Researcher: The target is a type II toxin-antitoxin system HicB family antitoxin from Lachnospiraceae: MEKGNCYIYPAILTYEPQQEISVVFPDLNCATSGVDEKDAINSARELLECVLCGLKADNEDIPKPTNISDIKLKSNEKAVLIDFKC

The starting nanobody, numbered sequentially like the target, is: QVQLVESGGGLVQAGGSLRLSCTASGYIDEILRMAWYRQAPGKERELVAAIRINGETEYADSVKGRFTISRDNTKNTVSLQMDSLKPEDTAVYYCNALIFNREIYIAEKFWGQGTQVTVSS

Predicted starting complex, target first:
């Protein structure tokens, strides 16, 4: 019986004028968006869950998260940590 | 091309009920979440209720106990049963879906055109 695990991945939010906030997970090569920061983070969490559950169901290796301090950001980008079942 | 079509809005007296429906059509891999938002004149759009693919629901505090969200995955349809309606529930109600496309690994949001709900006192 496995205990629930806490999965934490960095996501990059990109802010563009008059556009939704784009969200990318560099380690999982997947993306989503939100109308504001709260919505973007919520959408990112749902995407993270879906991708990780799919990898586990397929018995595939789960990529290691990049250290958030190692992510180089543009001036219109913000890095946030997104967690699943913590 | 994904489209969301809402139905069920209208005029109702306070204390009455309405049922909203929204159907997603087009190319759809996996709907992660379906939701209803509402926007009254001069106010910001707010979440009313959401339902995830696993059946987990979320409600705004102002509608708990009065509204029930439900989902039929075989028809890609979400419904909102609205009971004990109040004049402050008057708004345009928007259907929203977060849809994951496995081919490009993007989860994208789609919005309906909105349906008016008017609750008279």
């Amino acid at each position: 019986m496995e205990k629930g695990n806490c999965y934490i991945y960095p996501a990059i939010l990109t802010y563009e004028p008059q556009q939704e906030i784009s969200v990318v997970f560099p380690d999982l090569n997947c993306a989503t968006s939100g109308v504001d920061e709260k919505d973007a983070i919520n959408s990112a969490r749902e995407l993270l869950e879906c991708v990780l559950c799919g990898l586990k169901a397929d018995n595939e290796d789960i990529p290691k998260p990049t250290n958030i301090s190692d992510i180089k950001l543009k001036s219109n980008e913000k890095a946030v940590l997104i967690d699943f079942k913590c | 091309q994904v489209q969301l079509v809402e139905s069920g809005g209208g005029l109702v007296q306070a204390g009455g009920s309405l049922r909203l429906s929204c159907t997603a059509s087009g190319y759809i891999d996996e709907i992660l979440r379906m939701a209803w938002y509402r926007q009254a004149p001069g106010k910001e759009r707010e979440l009313v209720a959401a339902i995830r693919i696993n059946g987990e629901t979320e409600y705004a505090d102002s509608v708990k106990g009065r509204f029930t969200i439900s989902r039929d995955n075989t028809k890609n349809t979400v419904s909102l049963q609205m009971d004990s309606l109040k004049p402050e529930d008057t708004a345009v109600y928007y259907c929203n879906a977060l849809i994951f496309n496995r081919e490009i690994y993007i989860a994208e949001k789609f919005w309906g055109q909105g349906t008016q709900v008017t609750v008279s006192s």

Modeller: All structures and binding effects here are computed estimates that experiments would need to confirm.

Researcher: Binder Lys109 forms a salt bridge with target Asp39 and a hydrogen bond with Ser43. After K109D, does binding go down?

Modeller: Yes, predicted binding falls sharply, with no reliable pose. Aspartate probably repels Asp39. The starting design remains the parent sequence.

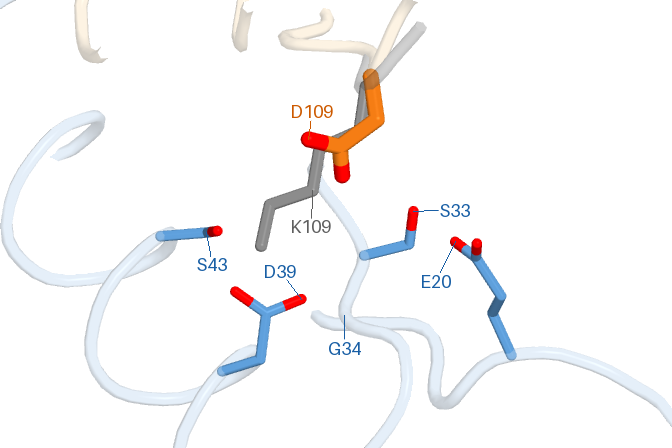
K109D near target Glu20, Asp39 and Ser43, with the old side chain gray, the new one orange and target residues blue. Here and below, any dashes link polar atoms that lie close in one sampled model; the text follows the consensus of the predictions, so the two can differ.

Researcher: Rate R33S, Y105F and A107L together. Binder Arg33 pairs with target Asp39 and Glu46, Tyr105 touches target Cys30 and Val51, and both Tyr105 and Ala107 bond backbone to backbone with target Ala31.

Modeller: Very harmful, most likely, so we discard them. No convincing complex emerges. Lost salt bridges or crowding at 107 could be responsible, but the mutations are not separated.

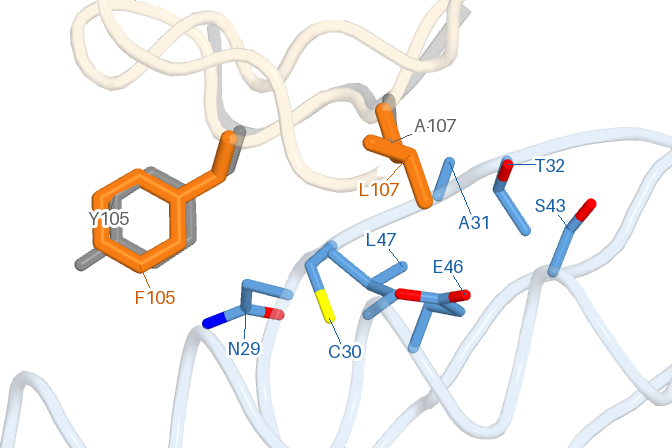
A107L and Y105F near target Cys30, Ala31, Thr32 and Leu47.

Researcher: Binder Glu30 grazes target Cys50, Leu32 rests on that cysteine, and Leu98 lies against target Ser43 and Glu46. Does the E30K, L32N, L98R mutant hold on as well?

Modeller: Yes, far better in the prediction, and it becomes the parent sequence. The pose shifts: Lys30 meets target Cys50, Asn32 meets Glu46, and Arg98 pairs with Asp39 while hydrogen bonding to Ser43 and the Ser33 backbone. Added positive charge plausibly suits this acidic surface, though no single mutation can take the credit.

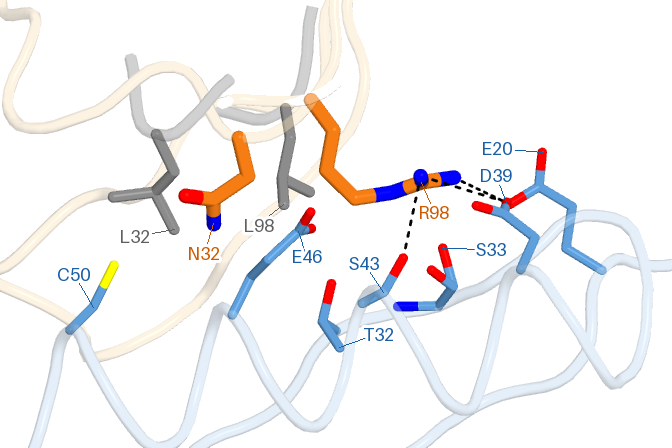
L98R and L32N near target Ser33, Asp39, Ser43, Glu46 and Cys50.

Researcher: Binder Ile104 has no lasting target contact. Would I104T be a step backward?

Modeller: No, a predicted step forward, and we keep it. Threonine only brushes target Asn29, too little to explain the gain.

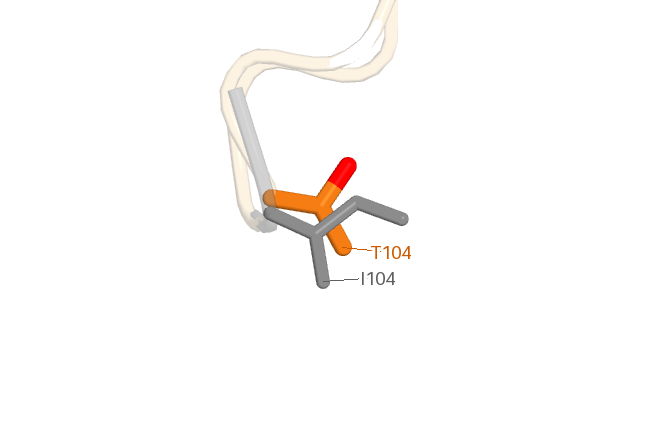
I104T, with no target residue close enough to draw.

Researcher: Binder Arg98 now pairs with target Glu20 and Asp39, while Tyr105 lies on target Cys30 and Val51. Do R98P and Y105N together lower binding?

Modeller: Yes, steeply in the model, and we drop both. The pose becomes uncertain. Proline removes a charge and constrains the backbone, while asparagine offers less packing surface; either could matter.

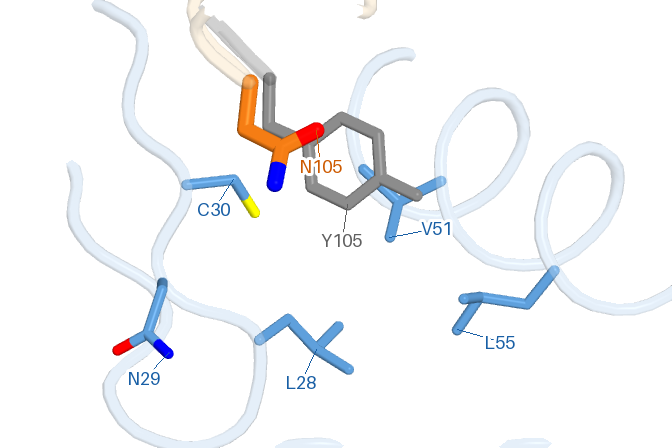
Y105N near target Leu28, Cys30 and Val51.

Researcher: Binder Phe100 sits on target Leu47, Cys50 and Val51. How does F100N rate?

Modeller: Strongly harmful, most likely, so phenylalanine stays. No dependable pose is found, presumably because a small polar amide suits this hydrophobic helix face poorly.

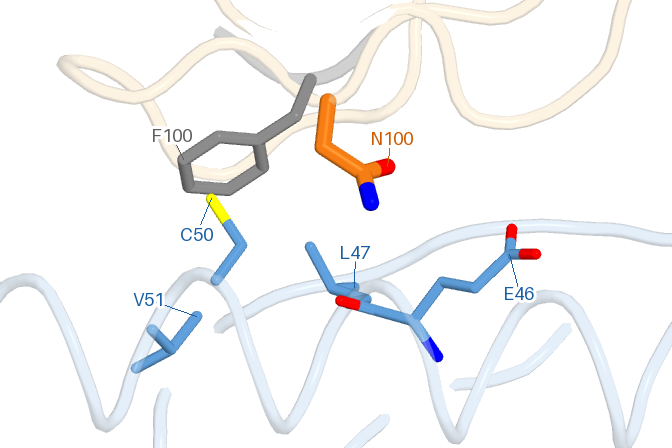
F100N near target Leu47, Cys50 and Val51.

Researcher: On that same patch, does F100L hold on as well as the parent sequence?

Modeller: No, it is predicted to hold far less well and is rejected. Leucine reaches target Leu47 and Cys50 but misses Val51, suggesting that the ring's size and shape matter alongside hydrophobicity.

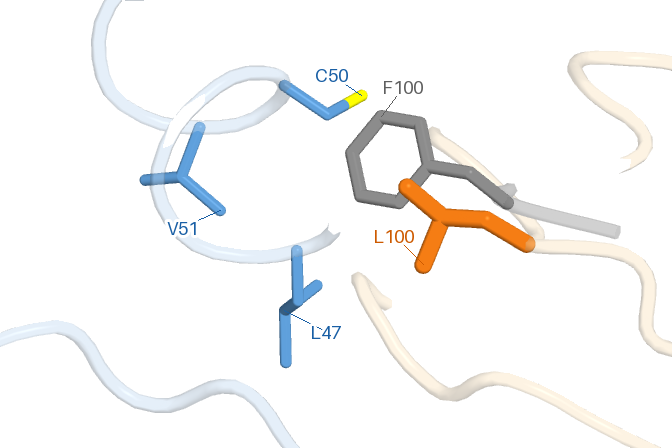
F100L beside target Leu47, Cys50 and Val51.

Researcher: Binder Ile106 just skims target Ala31. Would I106V be a setback?

Modeller: No, computed binding stands about still, so isoleucine stays. Valine settles against that alanine, and the missing carbon seems to matter little.

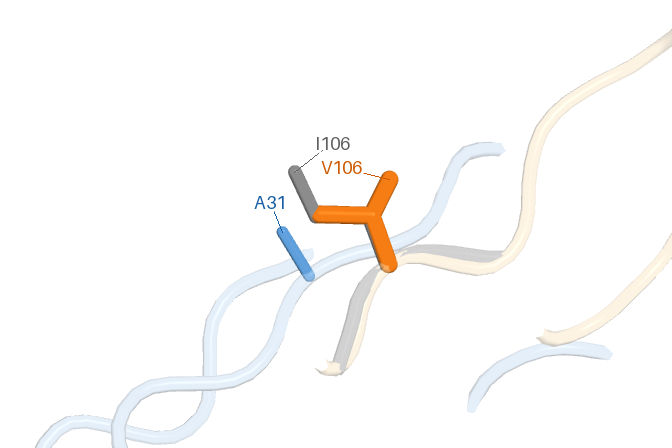
I106V beside target Ala31.

Researcher: Binder Asn32 touches target Glu46, Phe100 covers the hydrophobic patch, and Ala107 hydrogen bonds to target Ala31 and Thr32. With N32Y, F100L and A107T, does binding drop?

Modeller: Yes, heavily in the prediction, so none is kept. There is no trustworthy pose. F100L is costly alone, leaving the other two mutations hard to judge.

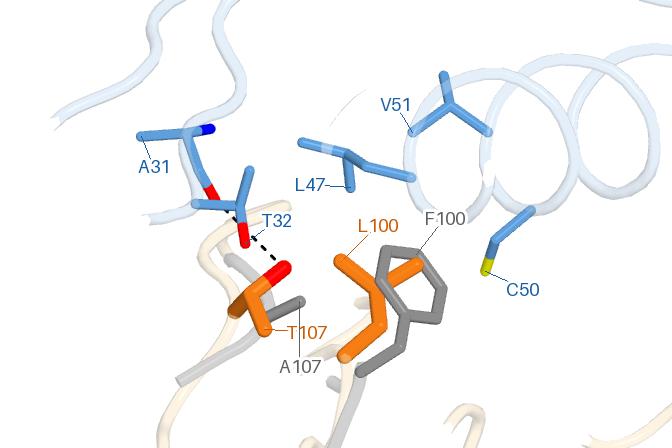
A107T and F100L near target Ala31, Thr32, Leu47, Cys50 and Val51.

Researcher: Rate F100T, again replacing the ring that covers target Leu47, Cys50 and Val51.

Modeller: Probably very harmful, and the parent sequence stands. The binder has no well-defined placement. Like asparagine and leucine, threonine seems too small to cover the patch.

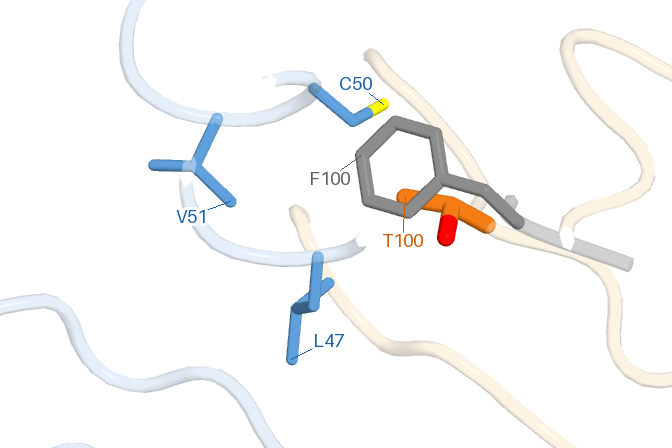
F100T near target Leu47, Cys50 and Val51.

Researcher: Binder Tyr105 contacts target Cys30 and Val51 and bonds to the Ala31 backbone. Does Y105R hold on as well?

Modeller: Yes, and better by prediction, so it joins the parent sequence. Arginine preserves those contacts, adds target Asn29 and hydrogen bonds to the backbone of target Leu28. Its long stem apparently replaces the ring's packing while its tip reaches a new partner.

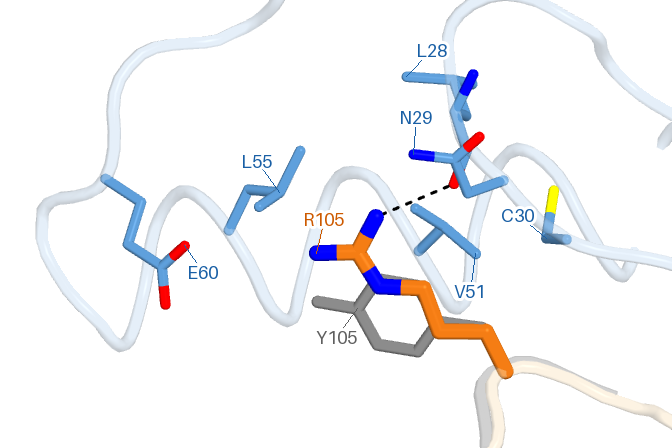
Y105R near target Leu28, Asn29, Cys30 and Val51.

Researcher: Binder Arg98 links target Glu20, Ser33, Asp39 and Ser43. Would R98S be a step backward?

Modeller: Yes, modelled binding worsens greatly, so arginine stays. Serine makes no persistent contact, and binder Lys109 loses target Glu20 too. Length and positive charge both appear important here.

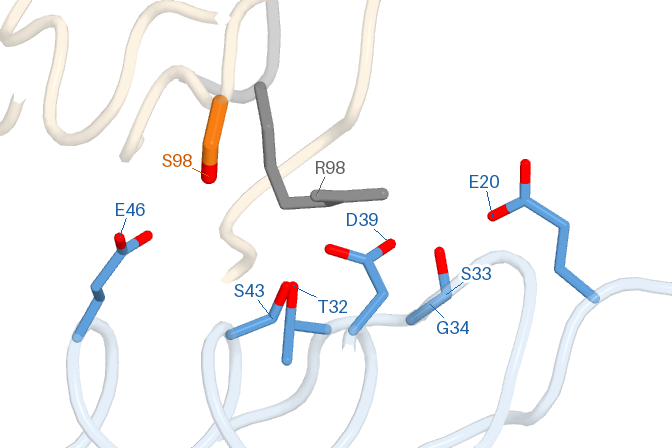
R98S near target Glu20, Ser33, Asp39 and Ser43.

Researcher: Neither Asn101 nor Glu103 of the binder steadily touches the target. Does binding go down with N101D and E103R?

Modeller: Yes, far down in the prediction, and both are discarded. Neither new residue engages the target. Binder Arg52 trades its bond to target Ser43 for packing on Glu46, which hardly explains such a loss.

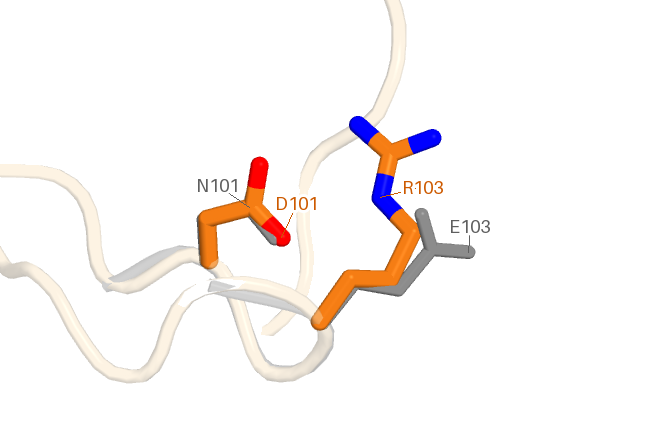
N101D and E103R, with no target residue close enough to draw.

Researcher: Binder Arg52 pairs with target Asp39 and Glu46 and contacts Asn42 and Ser43. How would you rate R52Y?

Modeller: Very harmful, most likely, so it is not adopted. Tyrosine only leans on target Glu46. A neutral ring cannot form salt bridges, which probably accounts for the loss.

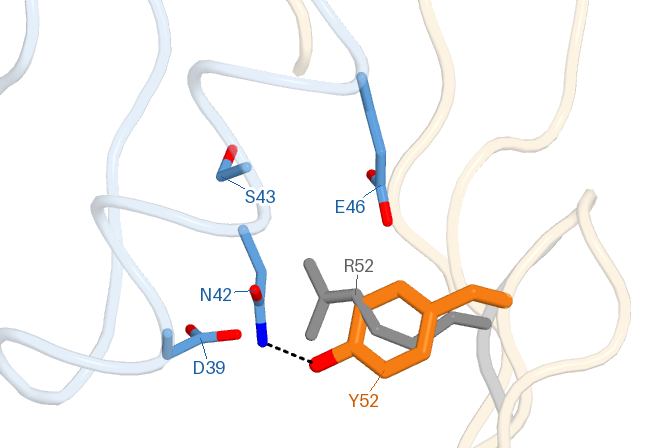
R52Y near target Asp39, Asn42, Ser43 and Glu46.

Researcher: Binder Lys109 now pairs with target Glu20. Does K109R hold on equally well?

Modeller: No, its predicted hold is much weaker, and lysine stays. Arg109 pairs with target Asp39 instead, while binder Arg52 loses Asp39, Asn42 and Ser43. The charge is conserved, but arginine seems to disrupt the neighbouring network.

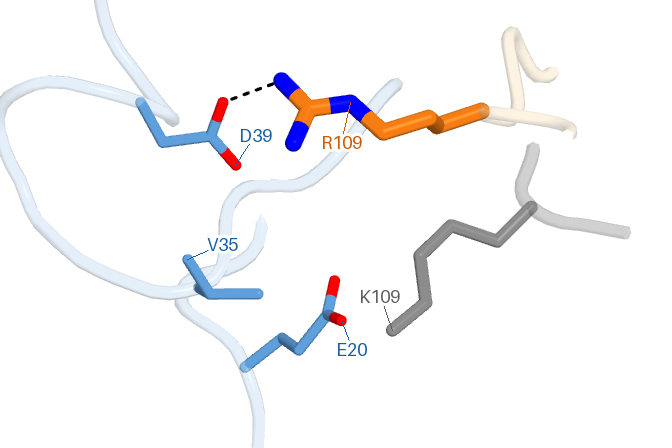
K109R near target Glu20, Val35 and Asp39.

Researcher: The backbone of binder Ala107 bonds to target Ala31 and Thr32. Is A107I a step back?

Modeller: Yes, a large predicted one, so we retain alanine. Isoleucine keeps the bond to target Ala31 and presses on Thr32 and Leu47, but binder Lys30 and Asn32 lose their helix contacts. Its bulk may nudge the binder out of place.

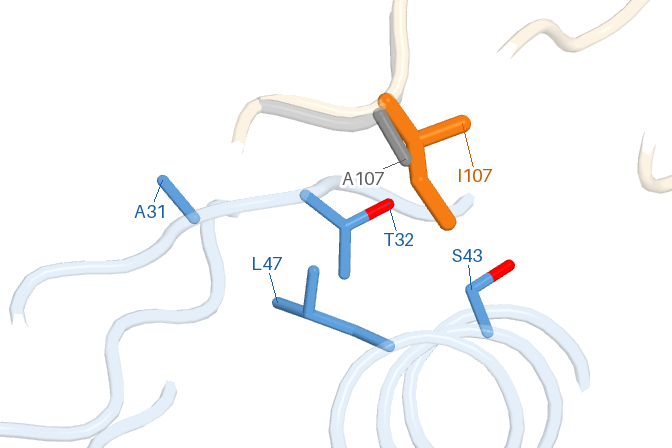
A107I near target Ala31, Thr32 and Leu47.

Researcher: Binder Ile53 brushes target Glu46, and Glu103 has no regular partner. Do I53S and E103R reduce binding?

Modeller: No, predicted binding stays about level, and the parent sequence is unchanged. Ser53 still grazes the glutamate, and Arg103 finds no partner. This points to N101D in the earlier pair, unless I53S is masking a cost of E103R.

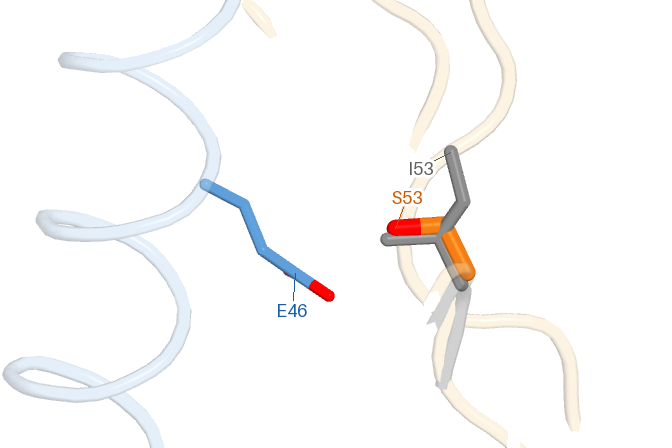
I53S beside target Glu46.

Researcher: Binder Arg105 spans target Leu28 to Ala31 and touches Val51. Rate R105H.

Modeller: Most likely very harmful, so arginine remains. Histidine retains target Cys30, Ala31 and Val51 but loses Leu28 and Asn29. Like tyrosine, it seems to lack arginine's flexible reach.

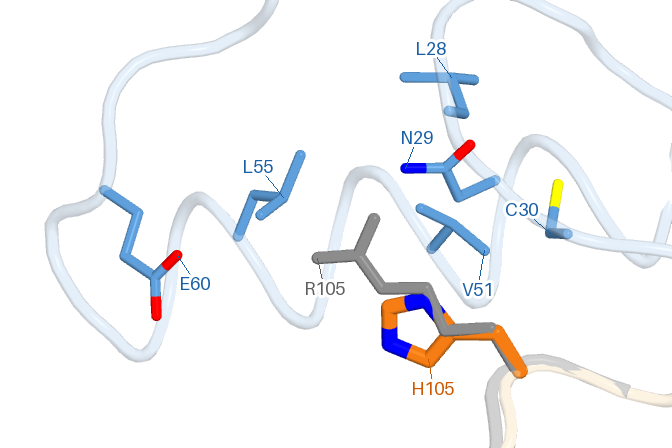
R105H near target Leu28, Asn29, Cys30 and Val51.

Researcher: Binder Arg33 pairs with target Asp39, and Lys109 with target Glu20. Does the R33L, K109D mutant hold on as well?

Modeller: Yes, and better in the model, making it the parent sequence. Leu33 skims target Asp39, Asp109 sits near the like-charged Glu20, and binder Lys30 gains a salt bridge to target Glu49. The contacts explain little, though thinning a crowded positive cluster might help. K109D fares badly alone in the starting design, so context seems to matter.

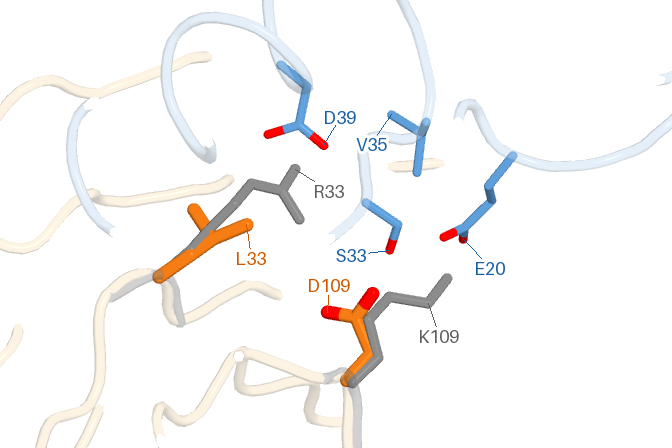
K109D and R33L near target Glu20, Ser33, Val35 and Asp39.

Researcher: Which design is best overall?

Modeller: That one, carrying E30K, L32N, R33L, L98R, I104T, Y105R and K109D. It has a confidently modelled interface and far better predicted binding than the start: QVQLVESGGGLVQAGGSLRLSCTASGYIDKINLMAWYRQAPGKERELVAAIRINGETEYADSVKGRFTISRDNTKNTVSLQMDSLKPEDTAVYYCNARIFNRETRIAEDFWGQGTQVTVSS

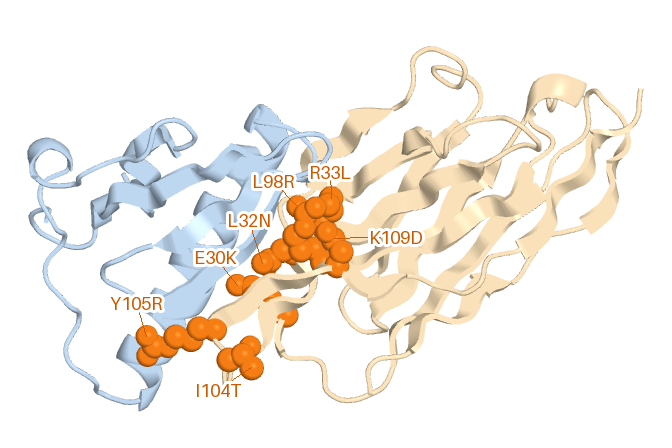
The final complex, with the target pale blue, the binder pale orange and side chains that differ from the start as orange spheres.

Researcher: What does this target want from a binder?

Modeller: The predictions favor arginines at binder positions 52 and 98, facing the acidic surface around target Asp39 and Glu46, and phenylalanine at 100, covering target Leu47, Cys50 and Val51. Along the target's strand, they favor arginine at 105 and a small alanine at 107, both bonding to the Ala31 backbone. Lys30 and Asn32 add helix contacts, although their individual worth is untested.

They disfavor shrinking Phe100, replacing those three arginines with short or ring-shaped residues, and adding bulk at 107. More positive charge is not automatically favored: position 109 has to be judged together with its neighbours.